Tuning a nanobody against a PadR family regulator

The target is a PadR family transcriptional regulator from Eubacteriales, possibly a single domain of it: MPKKSMENLTESMLYVLMAFHCRPMCGIEVAAFLDTLTKGRVQMGPATLYTILGKFEKEHYLQEIHVEGRKRTYRITERGELAYAQELERLRTCLADAQRLPPPAIPQPESPVTDPTPTPTHAPA

The starting binder is a nanobody: QLQLVESGGGLVQAGGSMRLSCAASRNVNFLSMGWHRQAPGKQRELVAKIVLSLELYADSVKGRFTISRDNTKNTVYLQMNSLKVEDTAVYYCAAWDTDRDETYWGQGTQVTVSS

Computed backbone of the complex, before any changes:
């Protein structure tokens, strides 16, 4: 077991787990799945994808279940499902926090009874 | 050790509903709990799983079954609606212990859907 939790997933890493959350796949299938899911926004070249798959196998997020020539098929493990769910929860929490912000302050009108006297300007020198 | 106790199974008419419950025997911080089923002559298959707040369903049950969890009771539920004869199976509760990297299984509860 890794001694410390993995860093936050990159967006690409999150989307790779998202693909495997749905079903087992090989690399080409992941790329095609994500292109369709995101309407082209998430596109992964082979080098990036193979790096992510290798890392996820080493971290035990994915398990190779079938090899046919050069085509390696992986499934998501329980540890991978947890990593995916944790990242979604982190993002959901960030969004919820942002949604609870008070509205930005409205600039006050310059009419004034307010006081004024102060120092008119300044950047201090 | 951890024990998972299923309840709620039985006989139901097609089109009917049933709710299964699975309680962990102790306070456990399982992050993944769910239900599998095994029909006669078939392999055990995932039905539904909940990981934190994320829900996962087999295609054959989407829209009909709902998994939920009560964290205060360490209990997971499977609400099964619009039941079909092909849903007949032994249903097993499962929980994955992240610290030990082990899956614990219940004894199973029979669900029989009659036409």
């Amino acid at each position: 077991m890794p001694k410390k939790s993995m860093e936050n997933l990159t967006e690409s890493m999150l989307y790779v787990l998202m693909a495997f959350h749905c079903r087992p796949m090989c690399g080409i299938e992941v790329a095609a799945f994500l292109d369709t899911l995101t309407k082209g926004r998430v596109q992964m070249g082979p080098a990036t994808l193979y790096t992510i798959l290798g890392k996820f196998e080493k971290e035990h997020y994915l398990q190779e279940i079938h090899v046919e020539g050069r085509k390696r098929t992986y499934r998501i493990t329980e540890r991978g499902e947890l990593a995916y769910a944790q990242e979604l929860e982190r993002l959901r929490t960030c969004l919820a926090d942002a949604q609870r912000l008070p509205p930005p302050a409205i600039p006050q009108p310059e009419s004034p009874v307010t006081d004024p006297t102060p120092t008119p300007t300044h950047a201090p020198a | 050790q951890l024990q998972l106790v299923e309840s709620g199974g039985g006989l139901v008419q097609a089109g009917g509903s049933m709710r299964l419950s699975c309680a962990a025997s102790r306070n456990v911080n399982f992050l993944s709990m769910g239900w599998h089923r095994q029909a006669p002559g078939k392999q055990r298959e995932l039905v539904a799983k909940i990981v934190l707040s994320l829900e996962l369903y087999a295609d054959s049950v989407k829209g009909r079954f709902t998994i939920s969890r009560d964290n205060t009771k360490n209990t997971v539920y499977l609400q099964m609606n619009s039941l079909k004869v092909e849903d007949t199976a032994v249903y097993y509760c499962a929980a994955w212990d992240t610290d030990r990297d082990e899956t614990y299984w219940g004894q199973g509860t029979q669900v029989t859907v009659s036409s």

The site is a helical surface where the target's nonpolar L82 and A85 lie among the charged E78, R79, E81 and E89, with H21 nearby. The nanobody meets it with all three binding loops: L31 and S32 in CDR1; K49, V51, L52, L54 and L56 in CDR2; and W96 and T98 in CDR3. Numbering runs sequentially along each chain and follows no antibody scheme.

Every structure and outcome here is computed, with nothing measured in a lab. Each trial makes one mutation in the template, the best nanobody so far.

What happens when V51->T adds a hydroxyl to CDR2?

Result: The variant ranks lower than the template. V51 rests against the target's E81, L82 and A85, while the threonine variant cannot be placed reliably. The two side chains are similar in size, so added polarity in a greasy spot is a plausible cause.

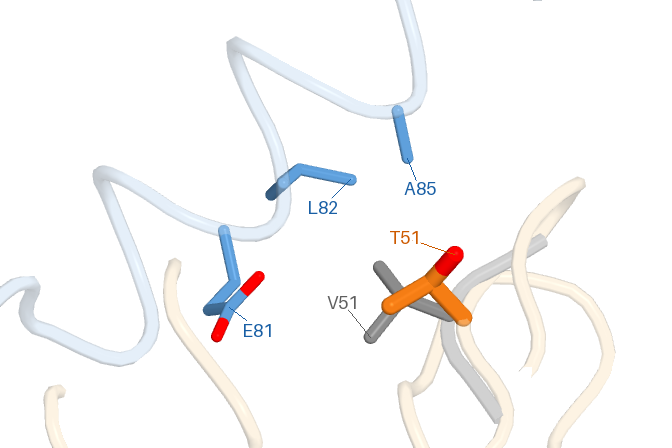
V51->T laid onto the template's pose, with the old side chain gray, the new one orange and target residues E81, L82 and A85 blue. In every panel, a dashed line is a polar contact in that particular model; the text counts only contacts that most of the models share.

How does the neighboring mutation L52->Q fare?

Result: The calculation disfavors it. L52 lies against the target's L82, A85 and Q86, and no dependable pose emerges with glutamine. An amide is probably a poor substitute for leucine on this largely nonpolar patch.

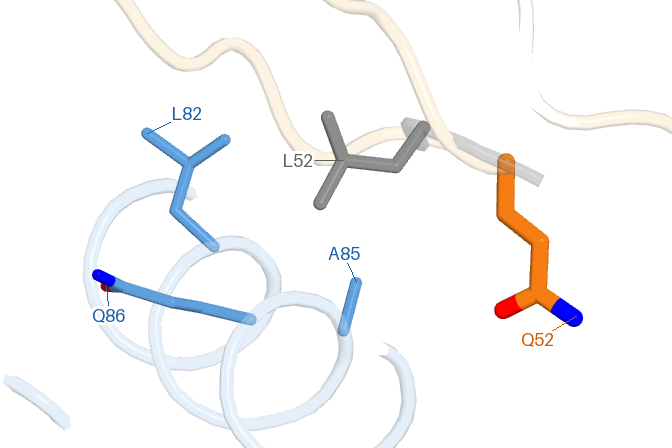
L52->Q with target residues L82, A85 and Q86.

What does L31->P do in CDR1?

Result: It scores above the template and is carried forward. Proline contacts the target's L82 as leucine does, although the binder's T98 loses its own contact with that residue. The contacts do not explain the gain, but proline's rigid ring may steady the loop.

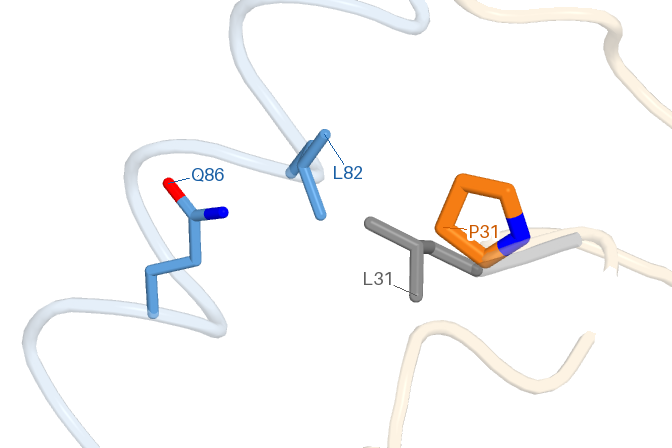
L31->P with target residues L82 and Q86.

What about a smaller, more polar residue in CDR2, L56->T?

Result: Predicted binding is stronger, and the template now carries both P31 and T56. Leucine leans on the target's H21, which threonine only grazes. That packing seems dispensable, and a small polar group may suit this spot better.

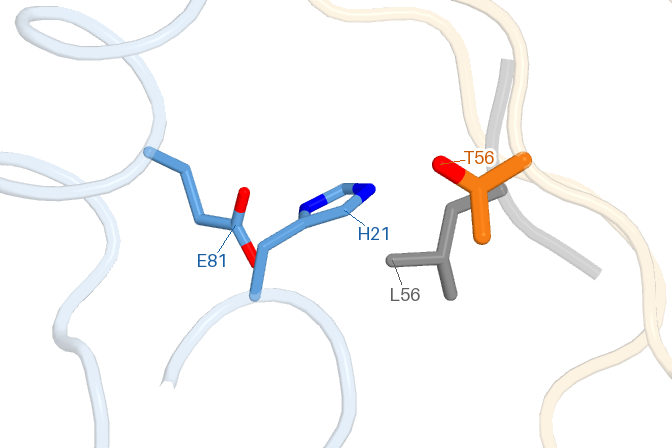
L56->T with target residues H21 and E81.

Can leucine stand in for CDR3's tryptophan, with W96->L?

Result: The variant scores below the template. W96 spans the target's E78, R79 and L82, whereas leucine reaches only E78. Hydrogen bonds from binder S32 to target E78 and from the binder's T98 backbone to target R79 also disappear. The binder's L54 and T98 pick up packing against H21 and L82 respectively, apparently too little to replace the broad ring.

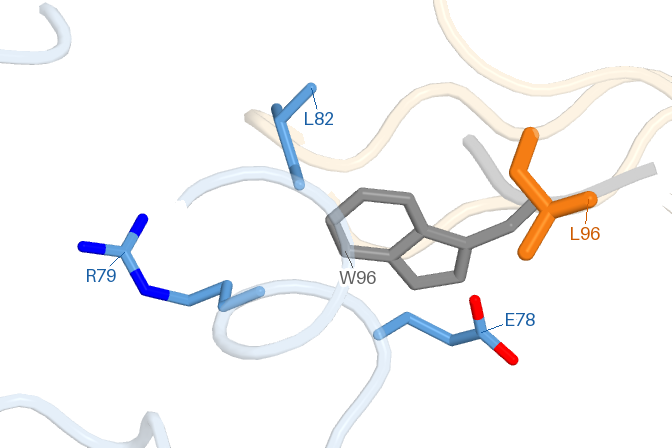
W96->L with target residues E78, R79 and L82.

Does S53->N in CDR2 make a difference?

Result: The ranking is about the same, so the template keeps serine. Both side chains merely brush the target's E89, which suggests that little is at stake here.

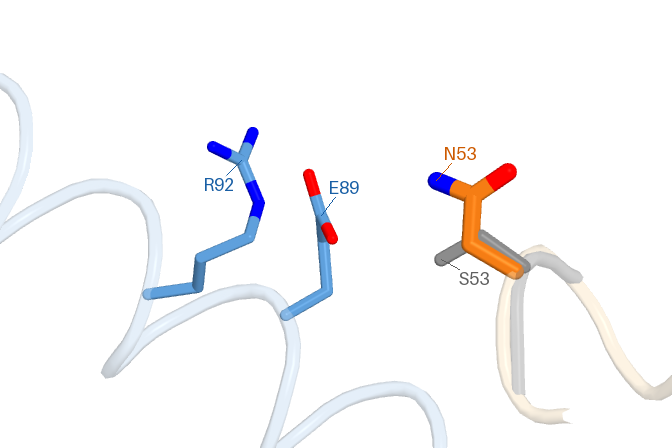
S53->N with target residues E89 and R92.

What if position 51 shrinks, with V51->S?

Result: Predicted binding is far weaker. Valine's packing against the target's E81, L82 and A85 dwindles to a faint touch on A85, and binder S32 loses its hydrogen bond to E78. Serine is likely both too small and too polar for this space.

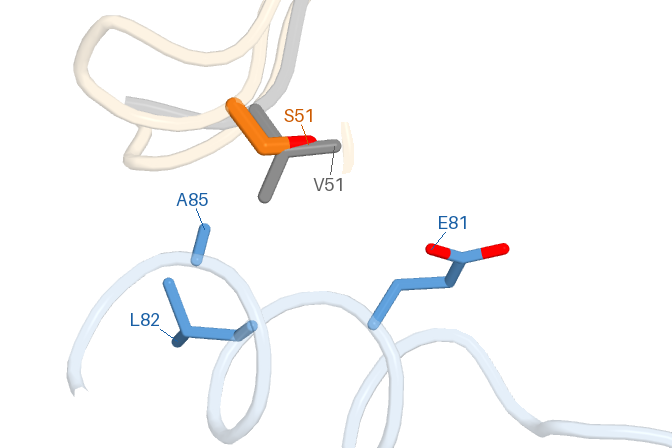
V51->S with target residues E81, L82 and A85.

How does CDR1 respond to an aromatic ring, with S32->Y?

Result: The calculation strongly disfavors it. Serine's hydrogen bond to the target's E78 gives way to packing by tyrosine. The binder's K49 switches its salt bridge from E78 to E81, and its T98 loses the backbone hydrogen bond to R79. The bulky ring appears to disrupt a connected set of polar contacts.

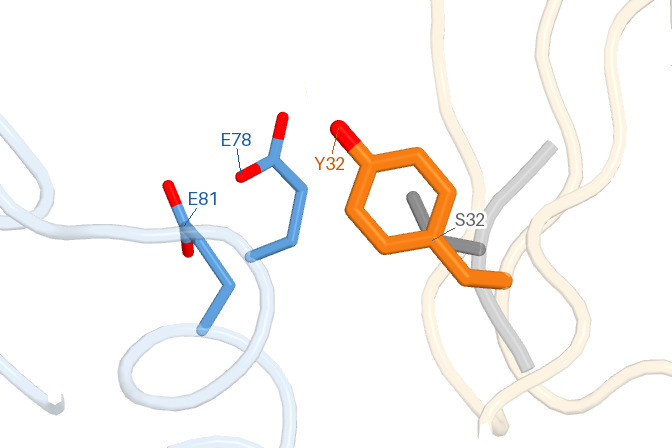
S32->Y with target residues E78 and E81.

What does an extra methyl group do, in S53->T?

Result: The variant scores about level with the template and is not kept. Where serine skims the target's E89, threonine forms a hydrogen bond to the target's R92. A new hydrogen bond need not help, perhaps because it only replaces one with water.

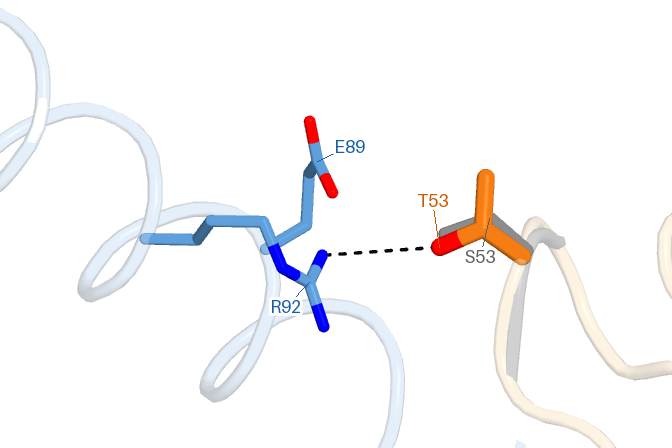
S53->T with target residues E89 and R92.

What if position 51 grows but stays nonpolar, with V51->I?

Result: It ranks lower. Isoleucine meets the same target residues as valine, E81, L82 and A85, so the contacts alone offer no explanation. The space may be too tight for another carbon.

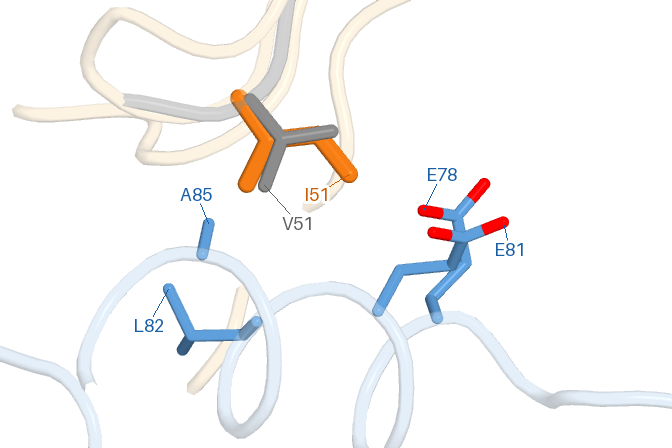
V51->I with target residues E78, E81, L82 and A85.

And a ring at that position, V51->H?

Result: This variant scores far below the template. It yields no trustworthy pose to compare with valine's fit against the target's E81, L82 and A85. Histidine is larger and more polar, and either property could be responsible.

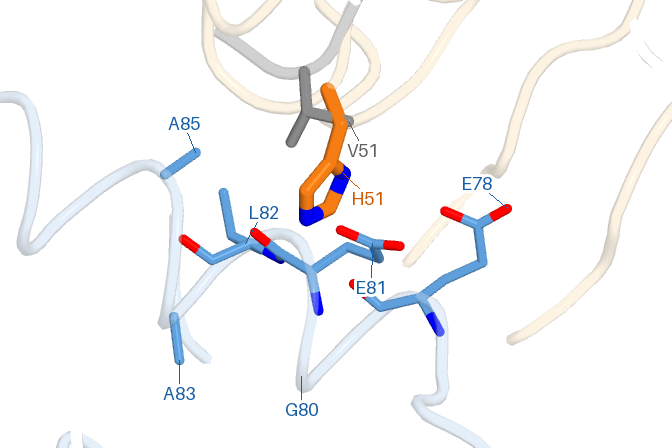
V51->H laid onto the template's pose, with target residues including E78, E81, L82 and A85.

How does a positive charge in CDR2 fare, with L54->R?

Result: Predicted binding is weaker. In the current template, L54 sits against the target's Y84, A85 and L88. Arginine keeps A85 and L88 but loses Y84, and its charge is probably ill suited to this hydrophobic surface.

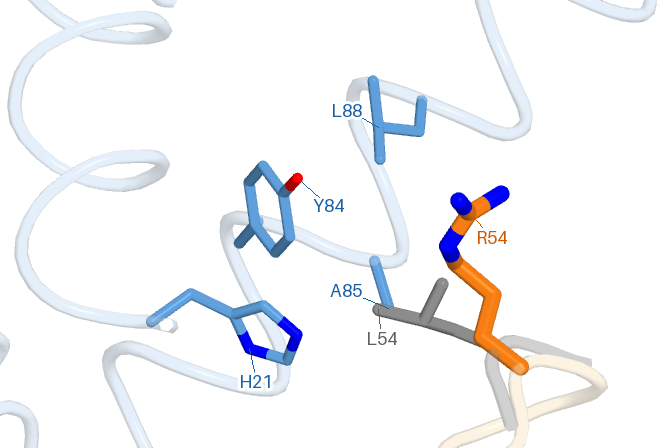
L54->R with target residues H21, Y84, A85 and L88.

What does W96->K do to CDR3?

Result: The design ranks far lower. Lysine retains contact with the target's E78 but gives up tryptophan's packing on R79 and L82. As with leucine here, the binder's S32 loses its hydrogen bond to E78, while its L54 and T98 gain contacts with H21 and L82. A positive charge near a glutamate seems no substitute for a wide aromatic face.

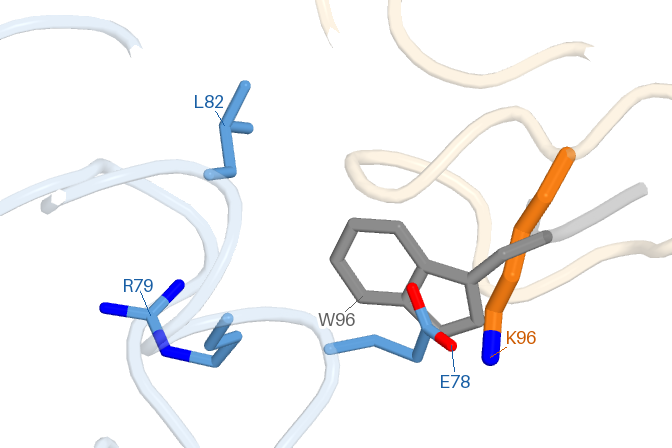
W96->K with target residues E78, R79 and L82.

What happens when L52->Y puts a ring in CDR2?

Result: It is heavily disfavored by the calculation. Tyrosine still meets the target's L82 and Q86, but trades A85 for E89. Taken with the glutamine variant, this suggests that position 52 needs a compact, nonpolar side chain that can settle against A85.

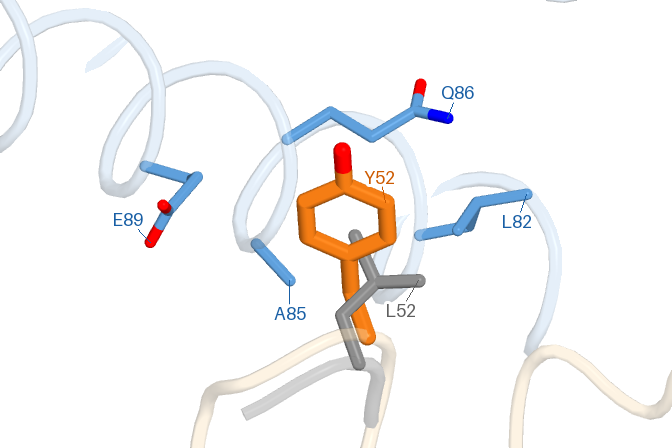
L52->Y with target residues L82, A85, Q86 and E89.

Can tyrosine replace CDR2's lysine, with K49->Y?

Result: Predicted binding is much weaker. Tyrosine packs against the target's E81 and forms a hydrogen bond to it, but the target's E78 loses both its salt bridge with lysine and its hydrogen bond with binder S32. Pairing with E78 appears to be worth more than the new contacts.

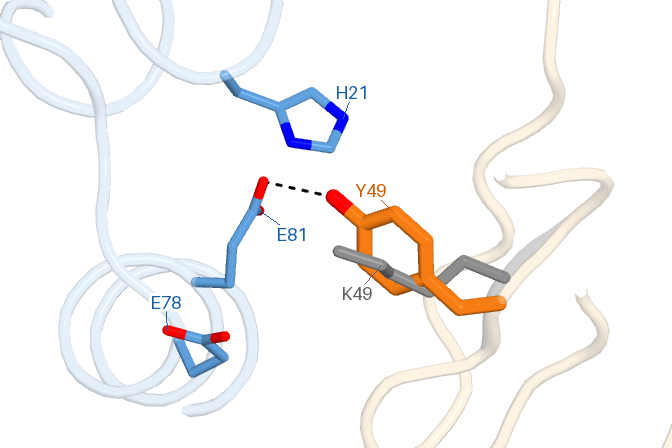
K49->Y with target residues H21, E78 and E81.

How does lysine behave at position 54, in L54->K?

Result: The variant scores far below the template. Lysine keeps the target's L88 and reaches H21, but lets go of Y84 and A85. Both charged replacements lose Y84, and the further loss of A85 may explain why lysine costs more than arginine.

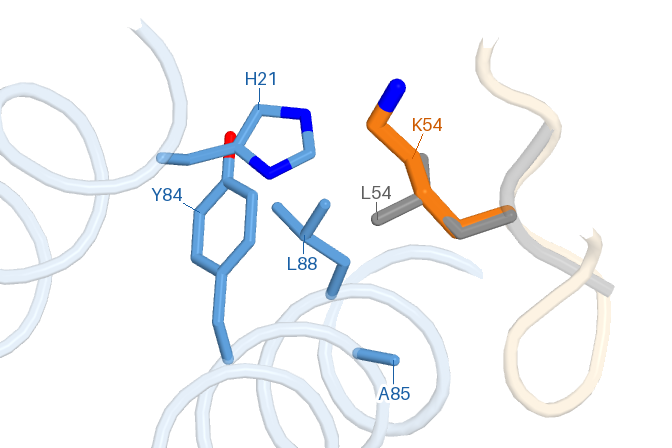
L54->K with target residues H21, Y84, A85 and L88.

What does a negative charge do at position 51, with V51->D?

Result: It ranks far lower. Valine's seat on the target's E81, L82 and A85 gives way to an uncertain pose. Burying a carboxylate next to E81 would probably bring both charge repulsion and the cost of shedding water.

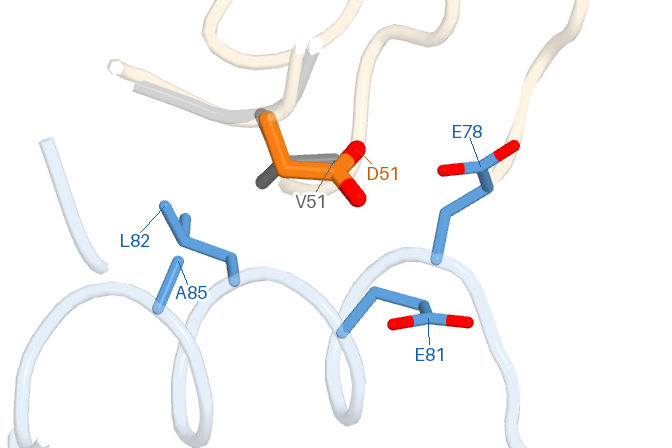
V51->D laid onto the template's pose, with target residues E78, E81, L82 and A85.

The best design overall carries L31->P and L56->T: QLQLVESGGGLVQAGGSMRLSCAASRNVNFPSMGWHRQAPGKQRELVAKIVLSLETYADSVKGRFTISRDNTKNTVYLQMNSLKVEDTAVYYCAAWDTDRDETYWGQGTQVTVSS

It ranks far higher than the starting nanobody, and its interface is predicted with moderate confidence.

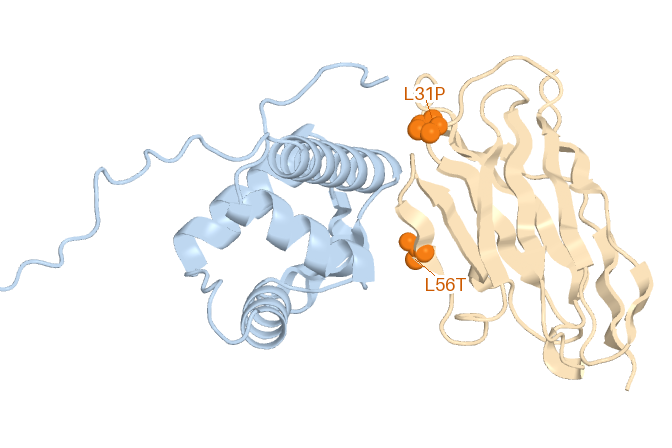
The final complex, with the target pale blue, the binder pale orange and the mutated side chains P31 and T56 as orange spheres.

The predictions favor a binder that covers the target's L82, Y84, A85 and L88 with well-fitted hydrophobic side chains. That means valine at binder position 51, where smaller, larger, polar and charged replacements all rank lower, and leucines at 52 and 54. Glutamine or tyrosine at 52 and positive charges at 54 are disfavored. At 96, the calculation prefers tryptophan, whose ring stretches across the target's E78, R79 and L82, to leucine or lysine.

The predictions also favor pairing the target's E78 with a salt bridge from binder K49 and a hydrogen bond from the small S32, avoiding tyrosine at either position. Around this core, proline at 31 and threonine at 56 are preferred to leucine, while position 53 accepts serine, asparagine or threonine about equally.